Mutating a minibinder against a bacterial MIP18 family-like protein

The starting design is a 91-residue minibinder that lays its strands against a largely strand-built surface of its target, a bacterial MIP18 family-like domain-containing protein. Every structure and outcome here is computed rather than measured.

Target sequence: MRIHDSGEAKLQRRMPAAAPAPEGAGLVEQIKARIQEVHDPEIPVNLYDLGLIYEIRPSAASRSCVIRMTLTSANCPEAQSLPVQVQQAAESVDGIDHAHVVLVWEPAWDKSMMSDEAQLHLGLL

Starting binder sequence: SRDERIKRRLRRIALRVLRELGVRGVREKDIRAALFLDPERGTLDIYVILPPLLAAELRYPLSDMRGMDWRRVRRDIRRVFRRRVERLRRQ

A model of the two together, with the target as the first chain:
């Protein structure tokens, strides 16, 4: 599943960057925007648009959040760094001191969980 | 605070459980615990996490904040961590 619009076969085209969170956005939108900067090592789409993020649950009182996420393959060693990258992205948000990533396997991820934009980018729609 | 005492107890329980399951090299400081109140469900939601791959997500009645049933909590953490450790070992 590759999209090439140039003659250079070794280049992969990333989906256009997501817009930053608007000023005054709540914690969920701010965390989402930072997670949208994290990309899968094999699929040129950010983790949020891939549908890997199942829940973002902030608590302003405790200055923390929990993020429920999955992986496209449990056996990919490179994908195992993704929970750490998500944790770091969430912790970059003002108001969040500690992010806790909960890696889950249900529901199992599949391609239909990608955003419409990601599916169009990859030629699946 | 009560929250911090509960979190510390959760981390210590998790460490003991992980050692019983044969997971080595884990220190208490490597384990994270979080408590969330969900008034709409009436639950206390507990997260106990050894980043990046092991986590337990538990739900109890909100009233448990006043008196945790630590035997039940330990059993629940053990059940979840055992299942996840076994899954990782088969991969």
């Amino acid at each position: 599943m590759r999209i090439h619009d140039s003659g250079e076969a070794k280049l992969q085209r990333r989906m256009p960057a997501a817009a930053p969170a608007p000023e005054g956005a709540g914690l969920v939108e701010q965390i989402k925007a930072r997670i949208q900067e994290v990309h899968d090592p094999e699929i040129p789409v950010n983790l949020y648009d891939l549908g890997l993020i199942y829940e973002i649950r902030p608590s302003a009182a405790s200055r923390s959040c929990v993020i429920r996420m999955t992986l496209t393959s449990a056996n990919c060693p490179e994908a195992q760094s993704l929970p750490v990258q998500v944790q770091q992205a969430a912790e970059s948000v003002d108001g969040i001191d500690h992010a806790h990533v909960v890696l889950v396997w249900e529901p199992a991820w599949d391609k239909s969980m990608m955003s419409d934009e990601a599916q169009l980018h990859l030629g699946l729609l | 605070s009560r929250d911090e005492r509960i979190k510390r107890r959760l981390r210590r329980i998790a460490l003991r459980v992980l050692r019983e399951l044969g997971v080595r090299g884990v220190r208490e400081k490597d384990i994270r615990a979080a408590l969330f109140l969900d008034p709409e469900r009436g639950t206390l939601d507990i997260y106990v996490i050894l980043p990046p791959l092991l986590a337990a997500e538990l739900r109890y009645p909100l009233s448990d904040m006043r008196g945790m049933d630590w035997r039940r909590v330990r059993r629940d953490i053990r059940r979840v961590f055992r299942r996840r450790v076994e899954r990782l070992r088969r991969q």

On the binder's first strand, R32 and A34 lean on target H100, and R32 also forms a salt bridge with target E91 and a hydrogen bond to the backbone of target A99. Binder F36 covers target R57, S59, C65 and V66. Binder D38 and D45 pair with the charge of target R57, to which binder Y47 hydrogen-bonds. Binder Y47, I49 and A55 gather around target V102, binder P52 meets target P83, and binder E57 pairs with target R68. This design is the current lead until a variant improves on it.

1. What does A34H do on the binder's first strand? It is predicted to bind worse. Alanine rests against target H100, whereas the histidine variant cannot be placed reliably on the target. The ring may need more room than this spot offers.

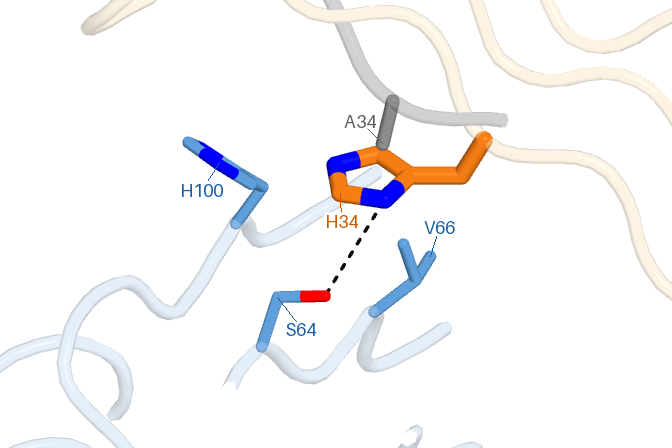
The A34H site with target S64, V66 and H100, showing the old side chain in gray, the new one in orange and target residues in blue. Here and below, any dashes link polar atoms that lie close in one sampled model; the discussion ignores those that don't recur across predictions.

2. How does E57Q fare on the third strand? It brings a large predicted loss. Glutamate forms a salt bridge with target R68, and with glutamine no dependable binding arrangement emerges. Since the two side chains are nearly the same size, the missing negative charge is the likely cause.

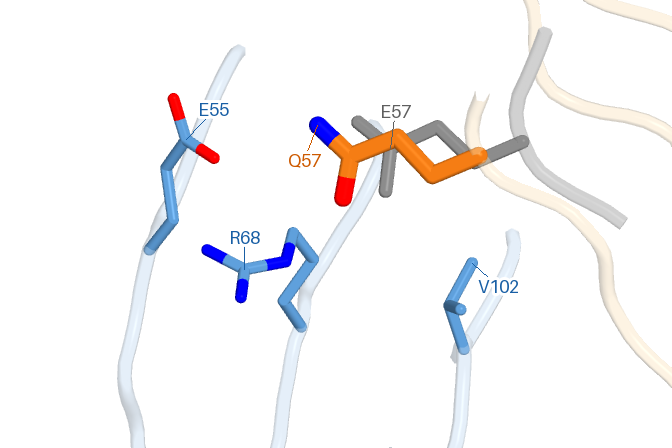
E57Q with target E55, R68 and V102.

3. Does G42D, on the second strand, make a difference? Predicted binding is about the same. Neither glycine nor aspartate keeps up any contact with the target, so the new charge apparently has no partner. The mutation is not kept.

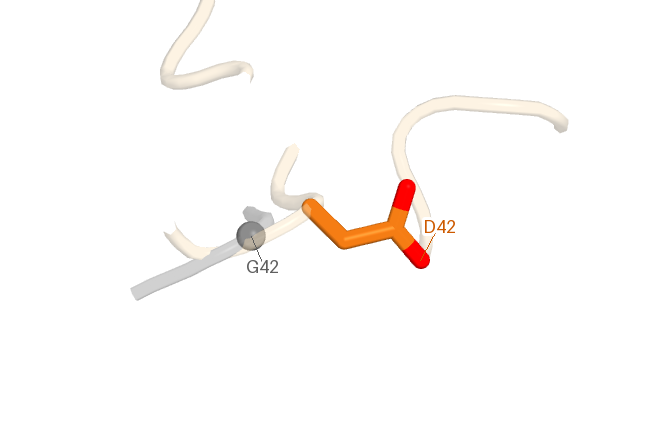
G42D, with no target residue near enough to show.

4. What follows when Y47F removes a hydroxyl from the second strand? Predicted affinity is far lower. Tyrosine hydrogen-bonds to target R57 while lying against target V66 and V102, and the phenylalanine variant finds no convincing position. Because the ring survives this mutation, the hydroxyl and its hydrogen bond appear to be what is missed.

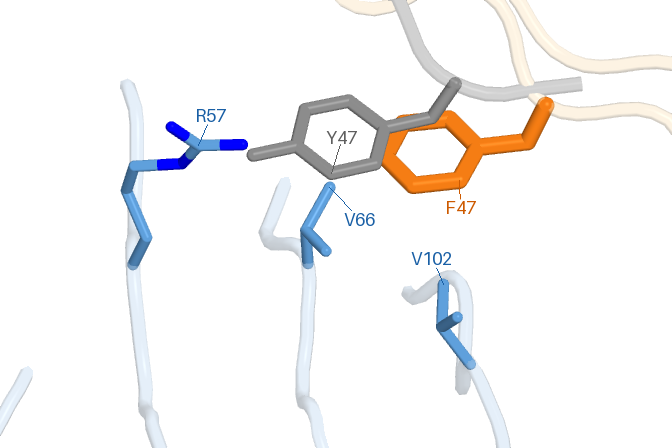
Y47F with target R57, V66 and V102.

5. What about E28L, which makes an acidic loop residue hydrophobic? It is predicted to be harmless, though no help. Neither side chain engages the target steadily. Binder L53 picks up a contact with target A79 to no evident benefit, and the starting design remains the current lead.

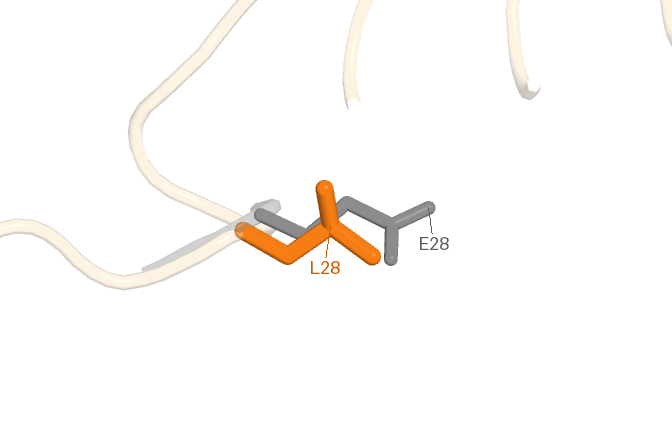
E28L, with no target residue within drawing range.

6. How does the calculation treat another loop mutation, P52R? It disfavors it. Proline sits against target P83, but with arginine the binder's placement becomes uncertain. Proline restricts the backbone, so a long, flexible, charged replacement may loosen the loop as well as spoil a nonpolar contact.

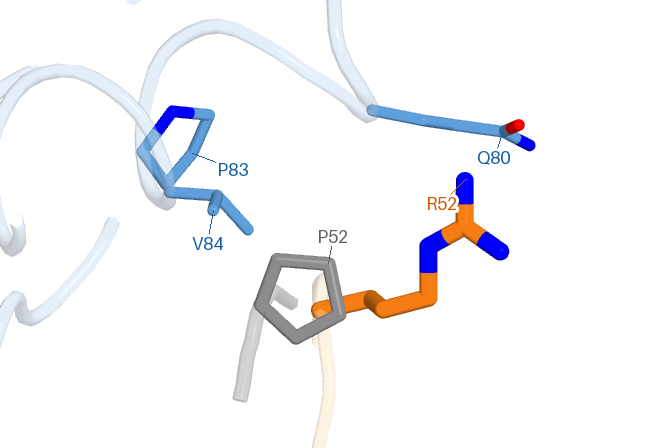
P52R with target Q80, P83 and V84.

7. What happens when A55L enlarges a side chain on the third strand? The result is a predicted gain, and this variant becomes the current lead. Alanine touches target V102, yet leucine has no lasting target contact, and the binder shifts. Binder P52 now rests on target L103 and makes a backbone-to-backbone hydrogen bond with it, while binder F36 reaches target P58. In exchange, binder R32 loses its links to target E91 and A99, and binder A34 eases off target H100. The benefit seems to come from this new seating rather than from any grip by leucine itself.

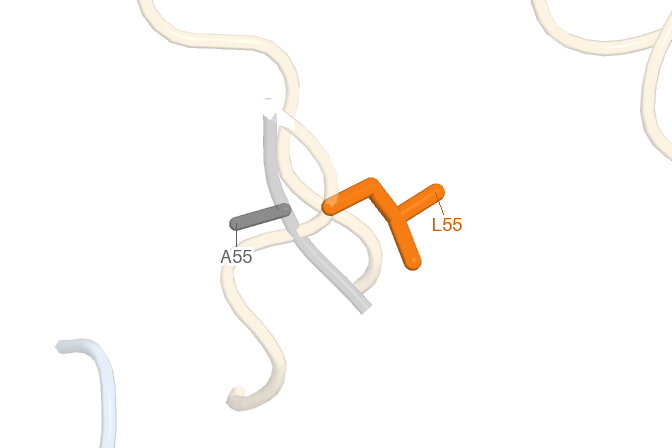
A55L, with the old binder overlaid on the new pose and no target residue close enough to show.

8. With A55L in place, how does A34H do? It is predicted to bind far worse than the current lead. Alanine now only grazes target V66 and H100, but histidine again leaves the binder without a reliable placement. A light contact, it seems, need not mean there is room for a ring.

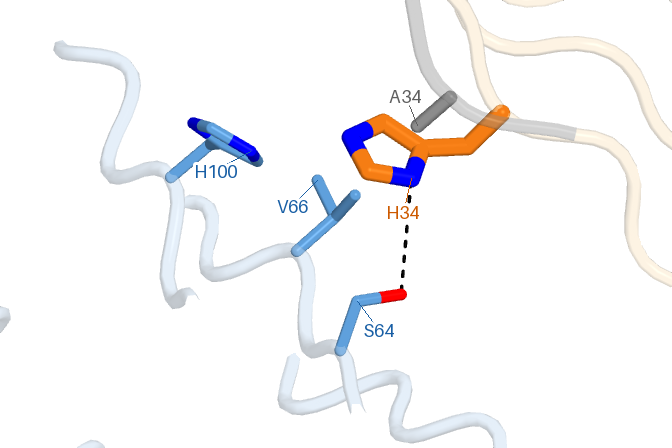
A34H in the A55L design, with target S64, V66 and H100.

9. What comes of L53Q, a polar substitution on the third strand? Predicted affinity is lower. Leucine has no steady partner on the target, whereas glutamine touches target L103 and hydrogen-bonds to target W105. Binder Y47 also gains a hydrogen bond to target E55, and binder L55 meets target V102. However, binder F36, I49 and P52 lose their packing against target C65, H100 and L103 respectively, and binder E57 approaches the like charge of target E55. These costs plausibly outweigh the new contacts.

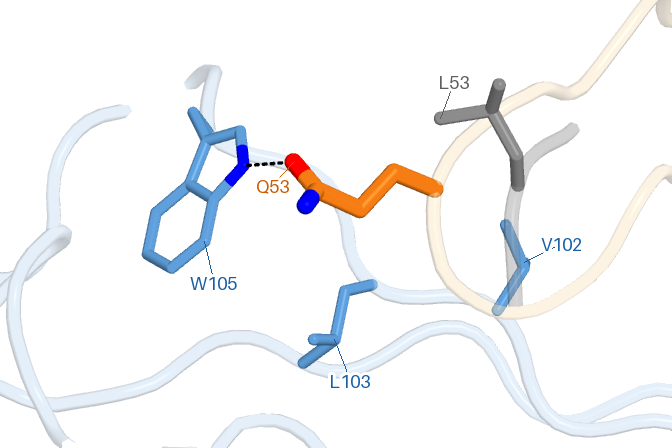
L53Q with target V102, L103 and W105.

10. What does F36I do by trading a ring for a branched side chain on the first strand? It gives a large predicted gain, making A55L/F36I the current lead. Isoleucine keeps phenylalanine's contacts with target R57, S59, C65 and V66, and touches target S64 instead of P58. The backbones of binder L35 and L37 now hydrogen-bond to target S62 and S59 respectively, and binder A34 returns to target H100. Binder D45 gives up its packing against target R57 but keeps the salt bridge. Isoleucine is compact and well suited to strands, which probably lets this strand settle closer to the target.

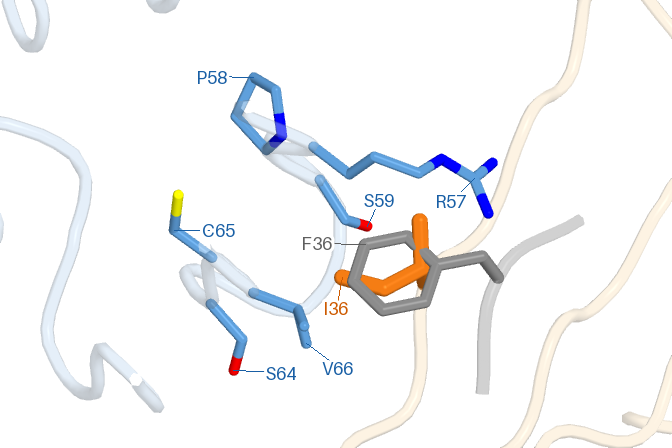
F36I with target R57, P58, S59, S64, C65 and V66.

11. How does this design respond to A34R? The mutation is strongly disfavored by the calculation. Alanine is tucked against target H100, and with arginine no trustworthy complex forms. Together with the histidine variants, this suggests that position 34 has little space for a bulky side chain, rigid or flexible.

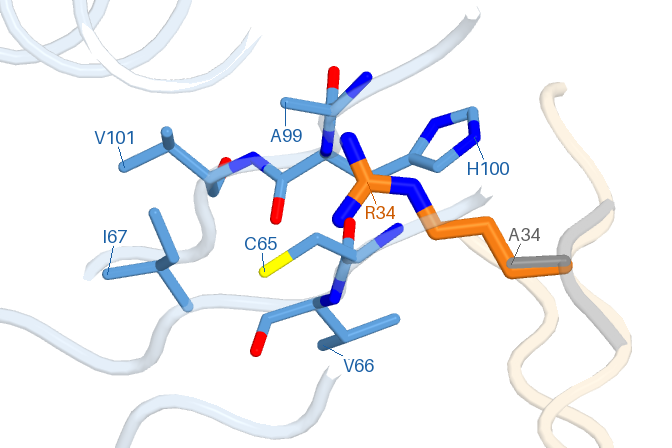
A34R overlaid on the earlier design's pose, with target C65, V66, I67, A99, H100 and V101.

12. Does K7R, in the first helix, alter the picture? Predicted affinity is essentially unchanged, and lysine stays. Both side chains are positive and only brush target H98, consistent with a position at the rim of the interface.

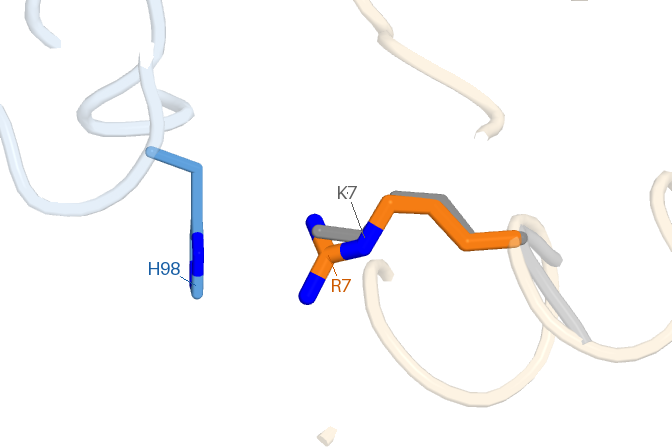
K7R with target H98.

13. What if L54F puts an aromatic ring on the third strand? It is predicted to be very harmful. Leucine lies against target V102, but phenylalanine holds no steady contact. Although binder L55 takes up V102, binder R32 and I49 leave target H100, and the backbone hydrogen bond between binder P52 and target L103 disappears. The ring seems to fit poorly and to unsettle the surrounding interface.

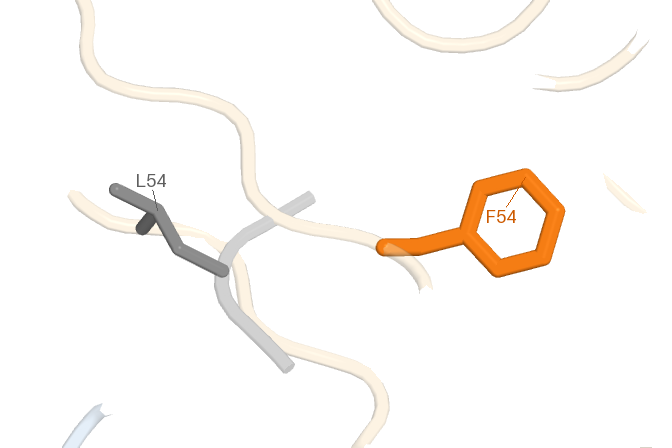
L54F, with the old binder overlaid on the new pose and no target residue near enough to draw.

14. And A33Y, an aromatic ring on the first strand? The calculation shows no real preference, so it is not adopted. Tyrosine, like alanine, only skims target H100. New contacts elsewhere, binder D3 with target S62 and binder I36 with target P58, bring no clear advantage. Side chains alternate faces along a strand, which may explain why position 33 accepts bulk when position 34 does not.

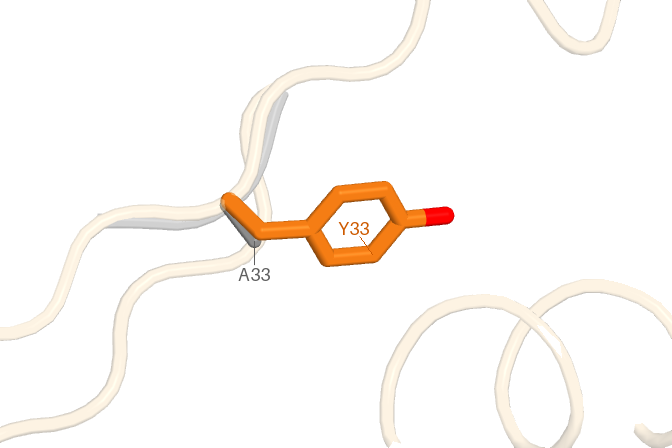
A33Y, with no target residue close enough to appear.

15. What is the effect of reversing a charge with E57R? Predicted affinity falls sharply. Glutamate's salt bridge to target R68 gives way to one between arginine and target E55, which evidently is no substitute. Read alongside E57Q, this points to a need for negative charge facing target R68.

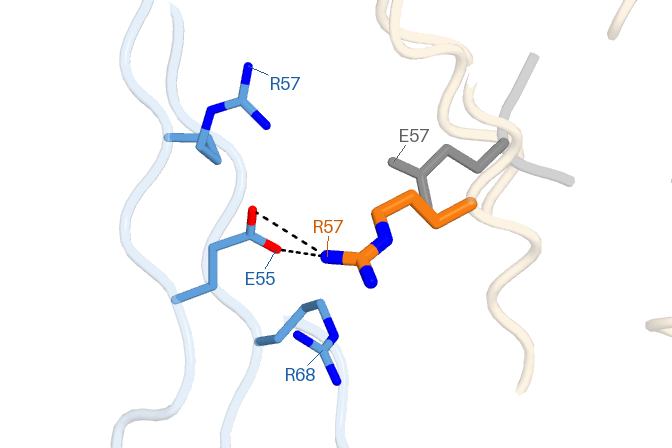
E57R with target E55, R57 and R68.

16. How does the branched side chain of A33V compare? It is predicted to bind about as well as the current lead, which stays. Valine has the same glancing contact with target H100 as alanine, and binder R32 slips off that histidine at no apparent cost. As with tyrosine, this position seems to matter little.

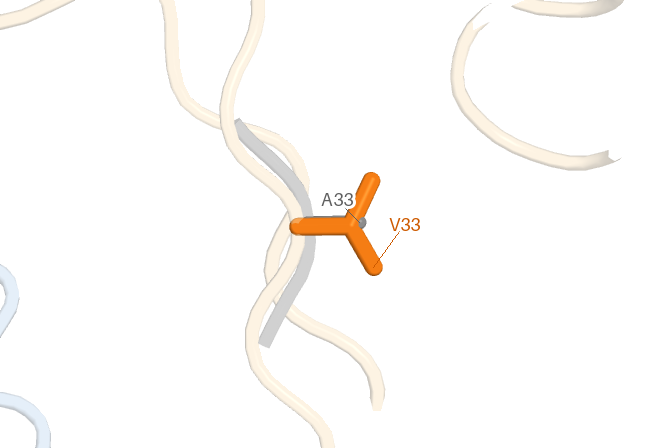
A33V, with no target residue in drawing range.

17. What does E4D do by shortening an acid in the first helix? There is neither a predicted gain nor a loss to speak of, and glutamate is retained. Its faint contact with target H98 vanishes with aspartate, suggesting that it contributes little.

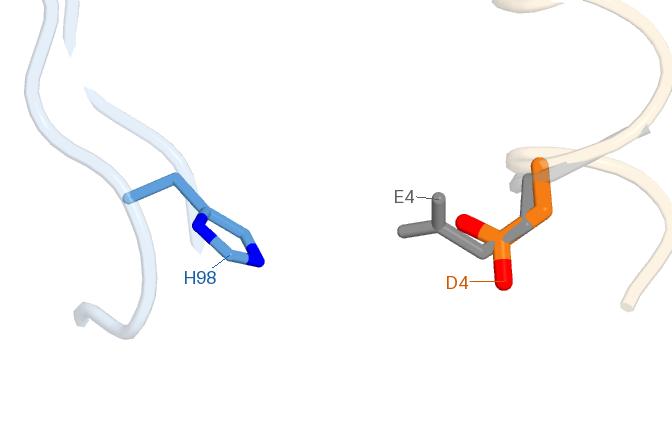
E4D with target H98.

The best design overall is A55L/F36I, which is predicted to bind far better than the starting design and has a confidently modelled interface.

Final binder sequence: SRDERIKRRLRRIALRVLRELGVRGVREKDIRAALILDPERGTLDIYVILPPLLLAELRYPLSDMRGMDWRRVRRDIRRVFRRRVERLRRQ

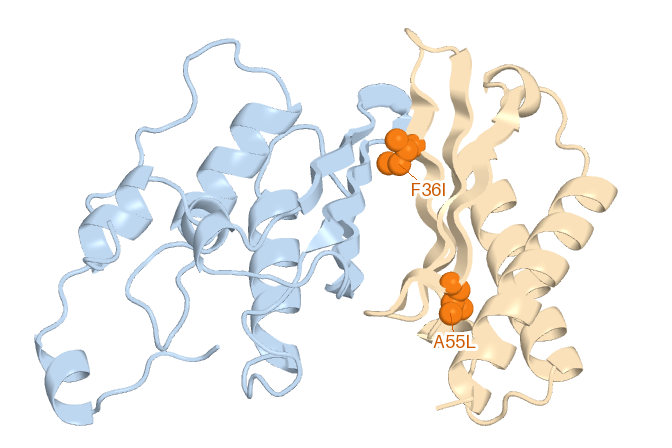
The whole final complex, with the target in pale blue, the binder in pale orange and the side chains changed by A55L/F36I as orange spheres.

What, then, does this target want from a binder? The predictions favor a first strand that lies close to it, with a small alanine at position 34 against target H100 and a compact, branched isoleucine at 36 over the patch around target C65 and V66. The neighboring binder backbone can then hydrogen-bond to target S59 and S62. They also favor polar partners for the target's arginines: a tyrosine with its hydroxyl at binder position 47 for R57, and a negative charge at binder position 57 for R68.

Around target V102 and L103, the predictions favor proline at binder position 52 and leucine at 54, with leucine at 55 apparently helping through how the binder sits. Binder D45, paired with target R57, and binder I49, against target H100 and V102, also belong to the interface, though no variant tests them.

The calculation argues against bulk at binder position 34, arginine at 52, glutamine at 53, phenylalanine at 36, 47 or 54, and a neutral or positive residue at 57. The mutations tried at binder positions 4, 7, 28, 33 and 42 leave predicted binding about where it is.